Engineer: The target is a DUF4286 domain-containing protein from Cytophagales: MVVYNVTMNVDSGIEKDWFQWMKDIHIKNVIETGYFVDCKVFQLISDEPQGTTYAFQYFADAYEDVLKYQEEHGARLQMEVVSRYGDKVMSFRTMLEQVHQHIG

The starting antibody Fv, numbered sequentially along its heavy (H:) and light (L:) chains, is: VH: QVQLVQSGAEVKKPGASVKVSCKASGYTFTGYLIHWVRQAPGQGLEWMGYILPENGSTKYNEKFKGKATMTSDTSASTAYMELSSLRSDDTAVYYCARFDLLTFSMDYWGQGTTVTVSS VL: DIVMTQSPSTLSASVGDRVTITCKASQSVFNALAWYQQKPGKAPKLLISDANTLHSGVPSRFSGSGSGTEFTLTISSLQPDDFATYFCQQSVHFKSTFGQGTKLEIK

Backbone model:
Amino acid sequence: MVVYNVTMNVDSGIEKDWFQWMKDIHIKNVIETGYFVDCKVFQLISDEPQGTTYAFQYFADAYEDVLKYQEEHGARLQMEVVSRYGDKVMSFRTMLEQVHQHIG
Amino acid sequence: QVQLVQSGAEVKKPGASVKVSCKASGYTFTGYLIHWVRQAPGQGLEWMGYILPENGSTKYNEKFKGKATMTSDTSASTAYMELSSLRSDDTAVYYCARFDLLTFSMDYWGQGTTVTVSS
Amino acid sequence: DIVMTQSPSTLSASVGDRVTITCKASQSVFNALAWYQQKPGKAPKLLISDANTLHSGVPSRFSGSGSGTEFTLTISSLQPDDFATYFCQQSVHFKSTFGQGTKLEIK
Repeated sequence: MVVYNVTMNVDSGIEKDWFQWMKDIHIKNVIETGYFVDCKVFQLISDEPQGTTYAFQYFADAYEDVLKYQEEHGARLQMEVVSRYGDKVMSFRTMLEQVHQHIG
Repeated sequence: QVQLVQSGAEVKKPGASVKVSCKASGYTFTGYLIHWVRQAPGQGLEWMGYILPENGSTKYNEKFKGKATMTSDTSASTAYMELSSLRSDDTAVYYCARFDLLTFSMDYWGQGTTVTVSS
Repeated sequence: DIVMTQSPSTLSASVGDRVTITCKASQSVFNALAWYQQKPGKAPKLLISDANTLHSGVPSRFSGSGSGTEFTLTISSLQPDDFATYFCQQSVHFKSTFGQGTKLEIK
């Protein structure tokens, strides 16, 4: 199991519109590529003065699925965000491999 | 193959203006930002700003607001940068570069356009 | 604005040496850090993106490391073609800032 983690920092002036659009449109478009089975969204709990930070965690079966997603769809789907919100949304990417799961 | 071809060298007098072109090929022009970077003689790289050809939006380094104007023509896959009210310290090589939104890097560069401002 | 500071400004080395160039950011740039090589009279050439991802066609003797505010470019065994000027660059908020450059010279 691999997590394609997209961290987004969002300007407060567009946050409500952006989050609704993410839920209604963008997350669905990413999932519909077929490379991810799930997406969990987390908001950073912080007193940051410069916008709000969210983590969009897309779950893939293997690292190769994330690489194929990036090659086939990555630029297009990132442009979907940038063309709408410009530099008011910053996106950073990390990949996490699951090395243990503890069920409690 | 991705290529950015810039217009040729220019020699101008102070007070004049110049418009540098950057013709893109080998990729979807509206899928990437175009950044402009200058390099004065013997100096490092200095970011000037970008244009998003998808919708024409721009962002300028504060130093170059009022000096530089960035535009694009999507039907010609070409970005432009105009420099106004030229001064001798505008003498530099000006680069356009394709900016990859996924890696935050300039993966392909134009060959550069030398602009010389002398009286 | 995010200030990028490279060290050293000039580095003298011999073919076969291992060299290291450091880049410091005035605030976190996460992994949004690129390295470029520039030879006299030529446009810069991308070497590394995302702090540690080697660009296509770049020799494996080049490597990058770091995150947040401190980053390193390493050339494991210097070749004659590697004598050039090197720049780091951050692009947080699509606003690029370059380091001042490191000139790598033949000793």

Analyst: All structures and binding effects here are computed estimates, untested by experiment.

Engineer: The first mutant is H:Leu52Arg + L:Val92Asp, replacing residues that rest against the target's Met79 and Met90, respectively. Does it make the association less stable?

Analyst: Yes, far less stable in the prediction, so the start remains the template. The antibody cannot be placed reliably on the target. Charges probably suit these greasy methionines poorly, though either swap could be responsible.

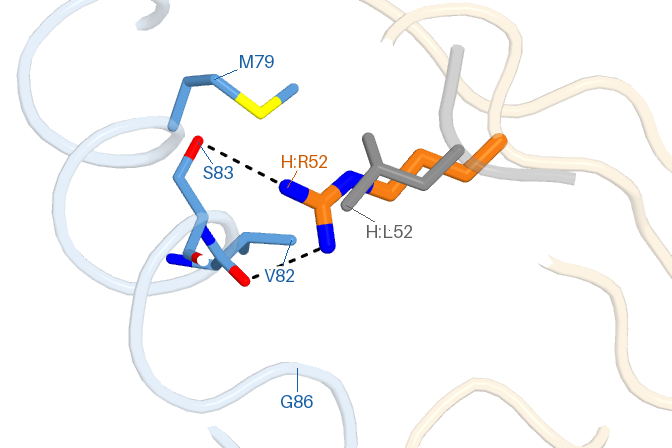
H:Leu52Arg is shown with the old side chain gray, the new one orange, and target Met79, Val82, Ser83 and Gly86 blue. These views use one predicted model apiece and draw its polar contacts as dashes; the text counts only contacts that most of the models share.

Engineer: H:Gly31 only grazes target Met79. In the model, does H:Gly31Tyr tighten or loosen the complex?

Analyst: It tightens the modelled complex greatly and becomes the template. The tyrosine lies against target Ala75 and Arg76, and H:Tyr32 now meets Ala75 too, although L:Val92 leaves Met90. The ring likely covers helix surface that glycine, lacking a side chain, cannot reach.

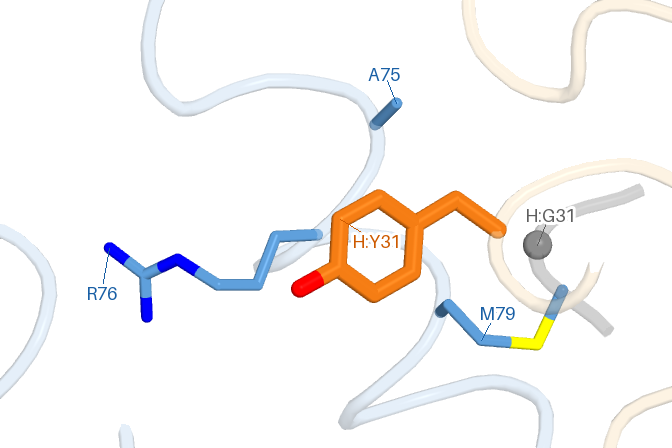
H:Gly31Tyr is shown with target Ala75, Arg76 and Met79.

Engineer: H:Lys59 has only marginal contact with target Asp87 here. Gain, loss or no change from H:Lys59Tyr?

Analyst: No real change in predicted binding, so the lysine stays. The tyrosine finds no lasting contact, while L:Lys95 forms a salt bridge with Asp87. One lysine may be standing in for the other.

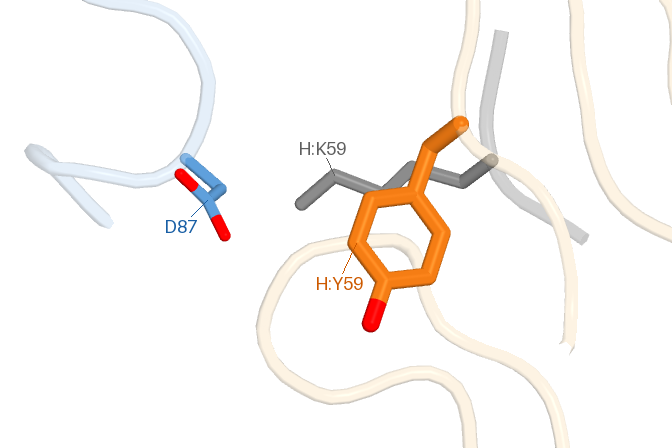
H:Lys59Tyr is shown with target Asp87.

Engineer: H:Phe104 sits against target Met90 and Phe92. Is H:Phe104Ala favourable for binding?

Analyst: It is predicted to be neutral and is not kept. Alanine has no stable contact with the target, but L:Phe30 and L:Val92 pick up Met90, which may compensate for the missing ring.

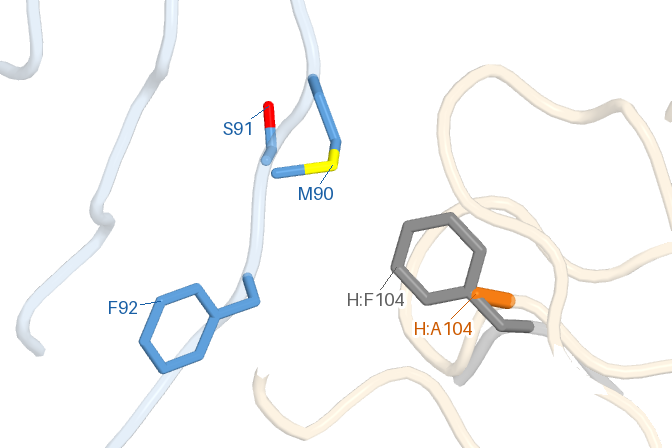
H:Phe104Ala is shown with target Met90, Ser91 and Phe92.

Engineer: L:Phe30 leans on target Phe92. How does L:Phe30Tyr alter recognition?

Analyst: Predicted recognition is essentially unchanged, and the template stands. Tyrosine meets the same Phe92, suggesting that the ring does the work and the hydroxyl adds little.

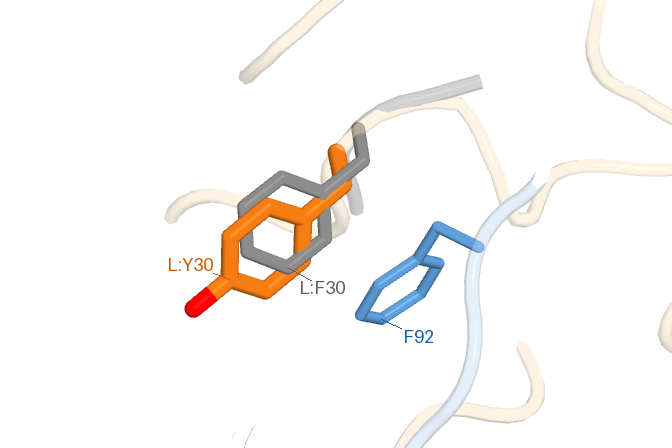
L:Phe30Tyr is shown with target Phe92.

Engineer: H:Leu52, in CDR-H2, contacts target Met79. Does H:Leu52Ile make the association less stable?

Analyst: No, the predicted association becomes more stable, and this is the new template. Isoleucine keeps the Met79 contact, and H:Glu54 now reaches target Ser83. Branching closer to the backbone may seat the loop better against the helix.

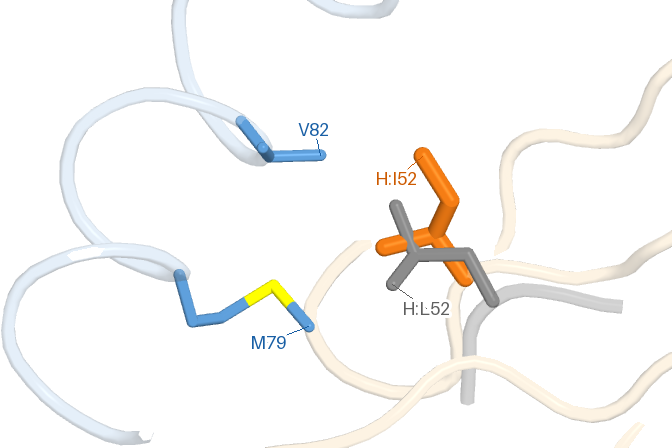
H:Leu52Ile is shown with target Met79 and Val82.

Engineer: H:Phe104 now lies along target Met90, Ser91 and Phe92. Does H:Phe104Pro tighten or loosen the complex?

Analyst: Neither; the modelled complex is about as tight, so the template is unchanged. Proline makes no persistent target contact, while L:Val92 regains Met90. The light chain again seems to take up the slack.

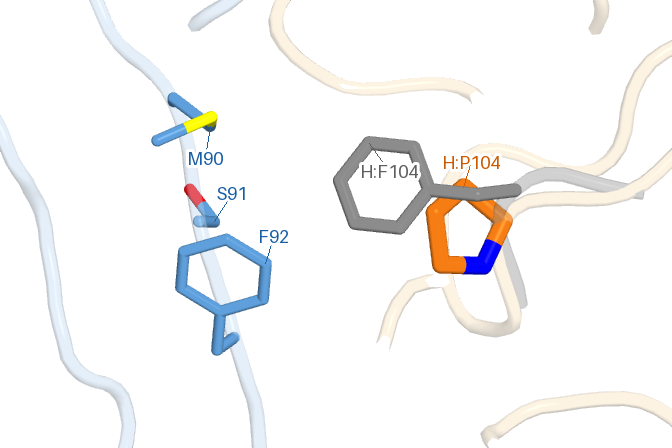
H:Phe104Pro is shown with target Met90, Ser91 and Phe92.

Engineer: L:Ala32 just brushes target Phe92. Gain, loss or no change from L:Ala32Ile?

Analyst: No appreciable change is predicted, and the template stays. Isoleucine covers target Met90 and Phe92, while L:Phe30 gains Met90, L:Asn31 gains Phe92 and H:Leu102 gains Gln70. However, H:Phe104 loses Met90 and Phe92, so it may be competing with the isoleucine for one patch.

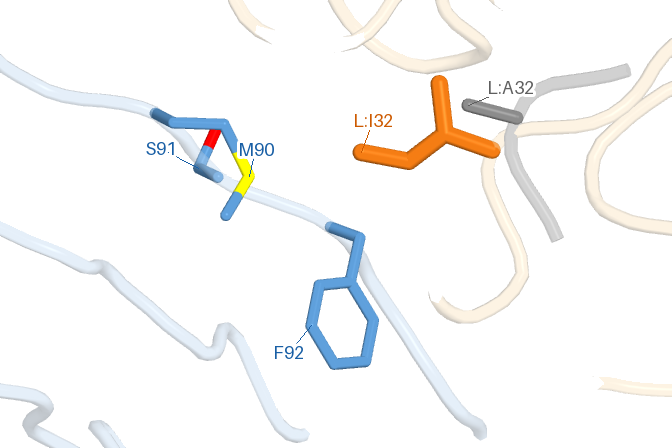
L:Ala32Ile is shown with target Met90, Ser91 and Phe92.

Engineer: H:Phe104 spans target Met90 to Phe92, while L:His93 touches Met90 and hydrogen-bonds to the Asp87 backbone. Is H:Phe104Tyr + L:His93Phe favourable?

Analyst: Neutral in the prediction, so neither swap is kept. The tyrosine retains Met90 and Ser91 and hydrogen-bonds to the Ser91 backbone, but loses Phe92. L:Phe93 touches Asp87 and Met90 without the old hydrogen bond, and L:Val92 regains Met90. These trades plausibly cancel.

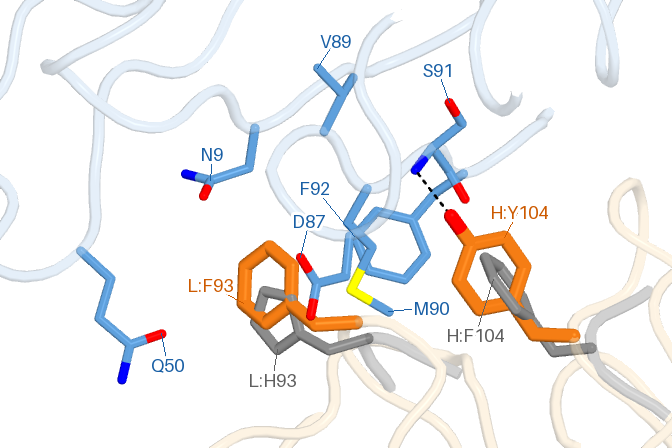
H:Phe104Tyr + L:His93Phe is shown with target residues including Asp87, Met90, Ser91 and Phe92.

Engineer: H:Leu101, in CDR-H3, nestles against target Gln78, Met79 and Val82. How does H:Leu101Phe alter recognition?

Analyst: Predicted recognition worsens, so leucine stays. Phenylalanine touches the same residues, so the contacts do not explain the loss. A broad, rigid ring may fit this helix face less well.

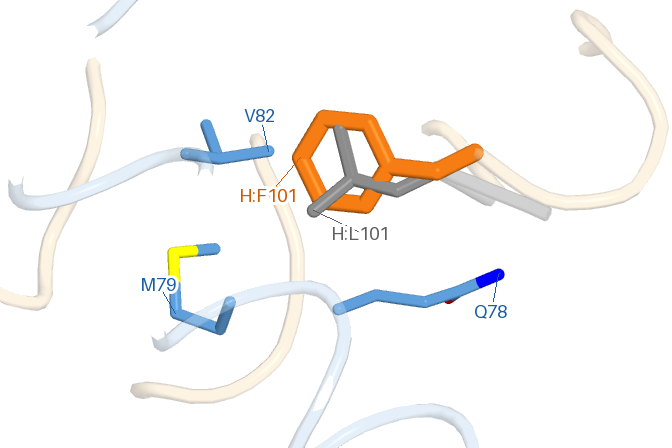
H:Leu101Phe is shown with target Gln78, Met79 and Val82.

Engineer: The template still has H:Phe104 along target Met90 to Phe92, and L:Ala32 scarcely reaching Phe92. Does H:Phe104Pro + L:Ala32Ile make the association less stable?

Analyst: No, it is predicted to be more stable, and both swaps enter the template. Proline has no settled target contact, while isoleucine takes over Met90 and Phe92. L:Phe30, L:Asn31 and H:Leu102 again gain target Met90, Phe92 and Gln70, respectively. Each swap alone is neutral, so the benefit belongs to the pair. Removing the heavy-chain ring probably makes room for the isoleucine.

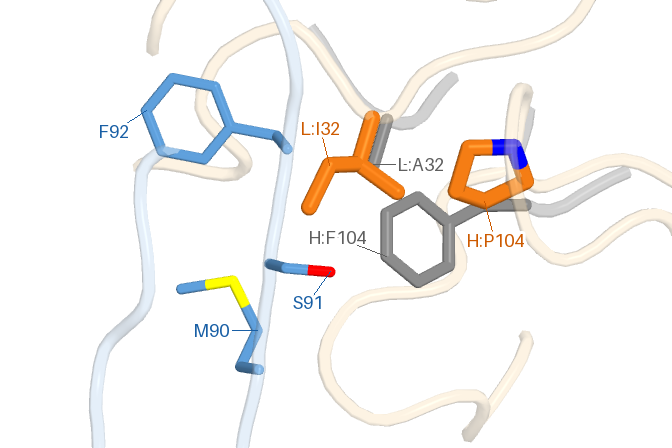
H:Phe104Pro + L:Ala32Ile is shown with target Met90, Ser91 and Phe92.

Engineer: H:Glu54 rests on target Met79 and Ser83. Does H:Glu54Thr tighten or loosen the complex?

Analyst: Neither, in the model, so glutamate remains. The shorter threonine keeps Met79 and gives up Ser83, suggesting that neither the charge nor the extra reach matters much.

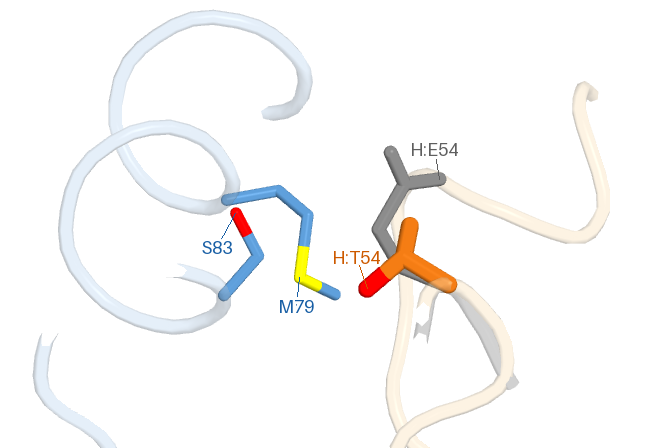
H:Glu54Thr is shown with target Met79 and Ser83.

Engineer: H:Ile52 contacts target Met79, and H:Leu102 contacts Gln70, Gly74 and Arg93. Gain, loss or no change from H:Ile52Leu + H:Leu102Glu?

Analyst: No net change is predicted, and the template holds. The new glutamate hydrogen-bonds to target Tyr4 and Gln70, lies against both plus Gly74 and Gln78, and bonds to Arg93 through its own backbone. H:Leu52 keeps Met79, but H:Glu54 loses it, and H:Asn55 loses its hydrogen bond to the target's Ser83 backbone. The new polar contacts may offset the return to leucine, though the glutamate is not tested alone.

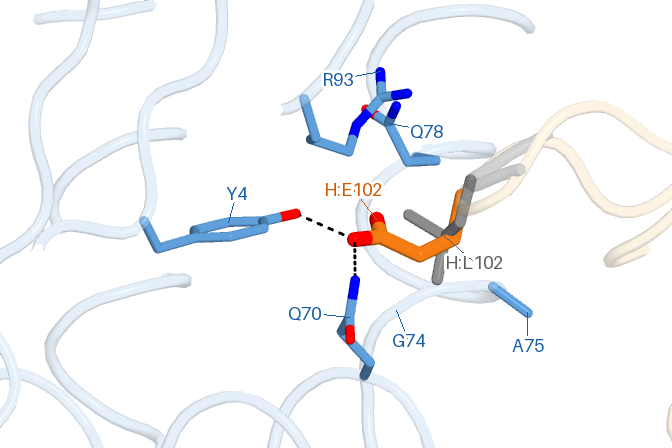
H:Leu102Glu is shown with target Tyr4, Gln70, Gly74, Ala75, Gln78 and Arg93.

Engineer: H:Leu33 only skims target Met79 and Val82. Is H:Leu33Trp favourable?

Analyst: No, it is predicted to be strongly unfavourable and is dropped. Tryptophan presses on both residues, and H:Glu54 trades its packing against target Ser83 for a hydrogen bond. Meanwhile, H:Asn55 loses its bond to the Ser83 backbone and H:Lys59 its salt bridge to Asp87. The bulky ring likely pushes CDR-H2 out of position.

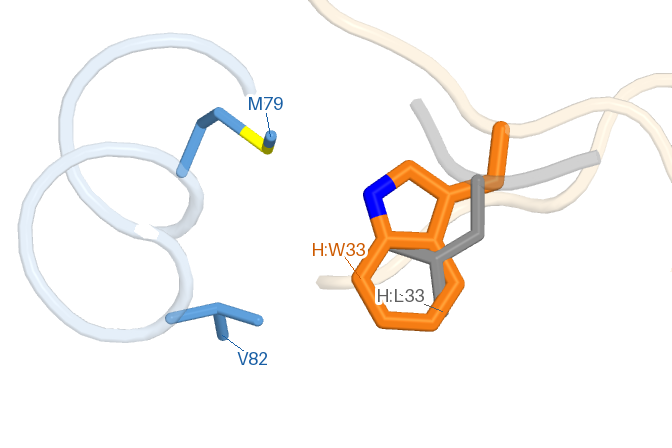
H:Leu33Trp is shown with target Met79 and Val82.

Engineer: H:Tyr32 lies against target Ala75, and H:Ile52 against Met79. How does H:Tyr32Val + H:Ile52Leu alter recognition?

Analyst: Predicted recognition worsens sharply, so neither is kept. Valine leaves Ala75 and merely grazes Met79, which the leucine still contacts. H:Glu54 and H:Asn55 lose their hold on target Ser83, and L:Phe94 loses Asp87. Removing the ring may compound a poorer fit at H:52, but the two effects cannot be separated.

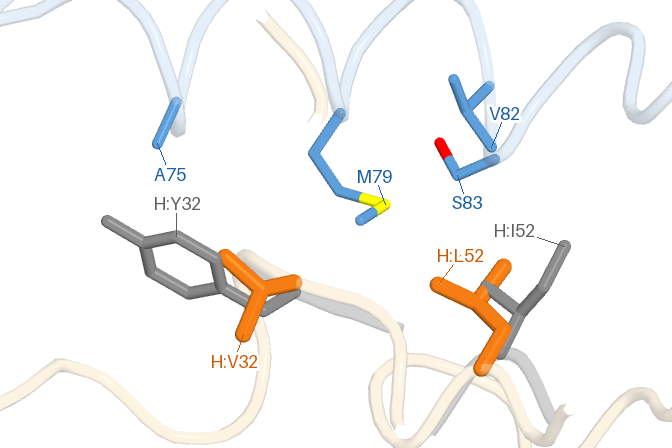
H:Tyr32Val + H:Ile52Leu is shown with target Ala75, Met79, Val82 and Ser83.

Engineer: With H:Tyr32 on target Ala75 and L:Phe30 on Met90 and Phe92, does H:Tyr32Asn + L:Phe30Ile make the association less stable?

Analyst: Yes, computed stability falls, and the template stays. The new asparagine hardly reaches Ala75 or Met79. L:Ile30 keeps both partners, but L:Asn31 loses Phe92 and its hydrogen bond to the target's Arg93 backbone. Either missing ring could account for the decline.

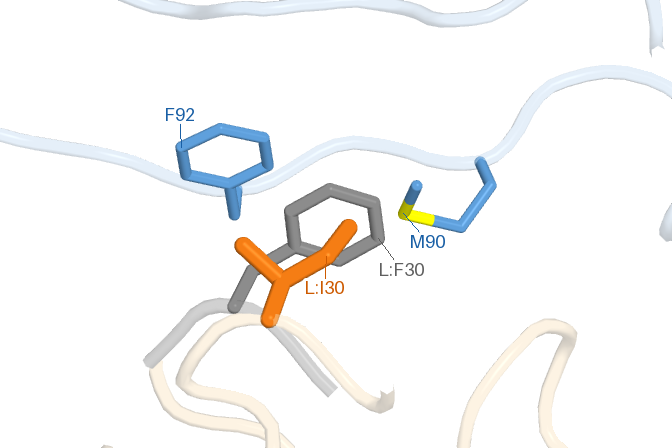
L:Phe30Ile is shown with target Met90 and Phe92.

Engineer: L:His93 hydrogen-bonds to the target's Asp87 backbone and touches Met90. Does L:His93Tyr tighten or loosen the complex?

Analyst: Neither; modelled binding is much the same, so histidine stays. Tyrosine rests against Asp87 and Met90 and hydrogen-bonds to target Asn9 instead, apparently an even exchange.

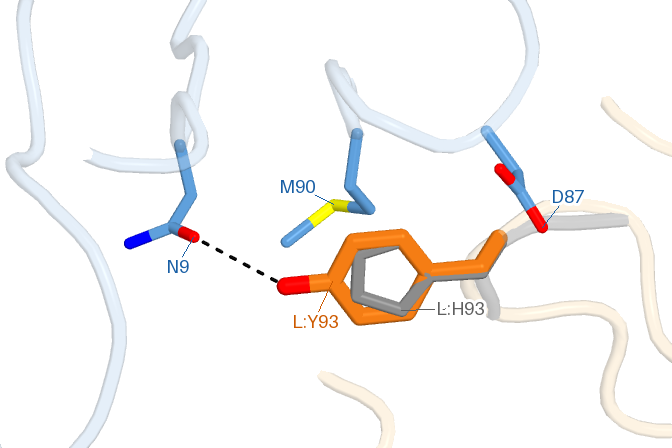
L:His93Tyr is shown with target Asn9, Asp87 and Met90.

Engineer: H:Leu101 still meets target Gln78, Met79 and Val82. Gain, loss or no change from H:Leu101Met?

Analyst: No meaningful change is predicted, and leucine is retained. Methionine keeps those contacts, though L:Phe94 loses target Asp87. Its flexible chain probably adapts where phenylalanine cannot.

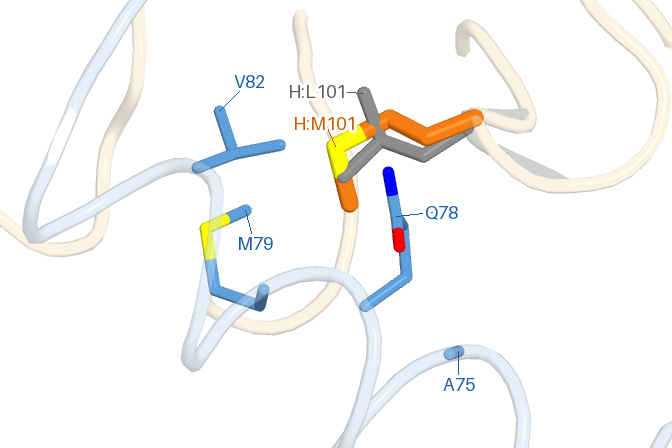
H:Leu101Met is shown with target Ala75, Gln78, Met79 and Val82.

Engineer: Which design ranks best overall?

Analyst: The template carrying H:Gly31Tyr + H:Leu52Ile + H:Phe104Pro + L:Ala32Ile. It is predicted to bind far better than the start, with a confidently modelled interface.

Its sequence is: VH: QVQLVQSGAEVKKPGASVKVSCKASGYTFTYYLIHWVRQAPGQGLEWMGYIIPENGSTKYNEKFKGKATMTSDTSASTAYMELSSLRSDDTAVYYCARFDLLTPSMDYWGQGTTVTVSS VL: DIVMTQSPSTLSASVGDRVTITCKASQSVFNILAWYQQKPGKAPKLLISDANTLHSGVPSRFSGSGSGTEFTLTISSLQPDDFATYFCQQSVHFKSTFGQGTKLEIK

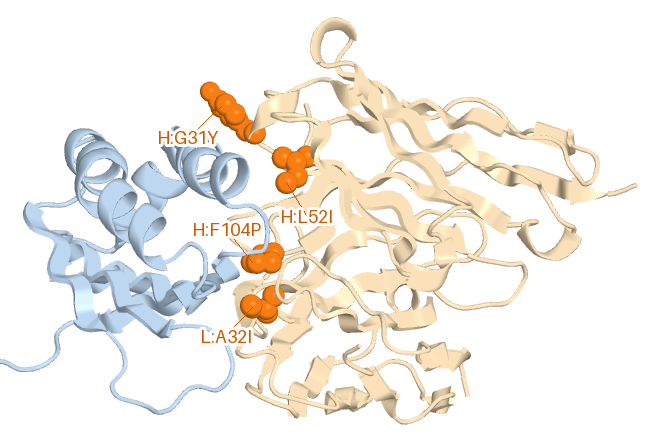
The whole final complex is shown with the target pale blue, the binder pale orange and the side chains that differ from the start as orange spheres.

Engineer: What does this target want from a binder?

Analyst: The predictions favour mostly hydrophobic coverage of a helix and a strand. On the helix, they favour tyrosine at H:31, over target Ala75 and Arg76, and probably at H:32, although that residue is only replaced alongside other swaps. Around target Met79 and Val82, medium-sized nonpolar side chains do best: isoleucine at H:52, and leucine or methionine at H:101.

On the strand, they favour covering target Met90 and Phe92 with a ring at L:30 and isoleucine at L:32, the latter paying off when paired with proline at H:104. L:Phe94 adds contact with target Val82 and Asp87. Polar links complete the modelled interface: H:Asn55, L:His93 and L:Asn31 bond to the target backbone at Ser83, Asp87 and Arg93, respectively, and H:Lys59 pairs with Asp87. Even so, H:54, H:59 and L:93 tolerate the alternatives tried.

The predictions argue against tryptophan at H:33, phenylalanine at H:101, and introducing charges at H:52 and L:92 together. A larger side chain seems to help where it covers free target surface without displacing its neighbours.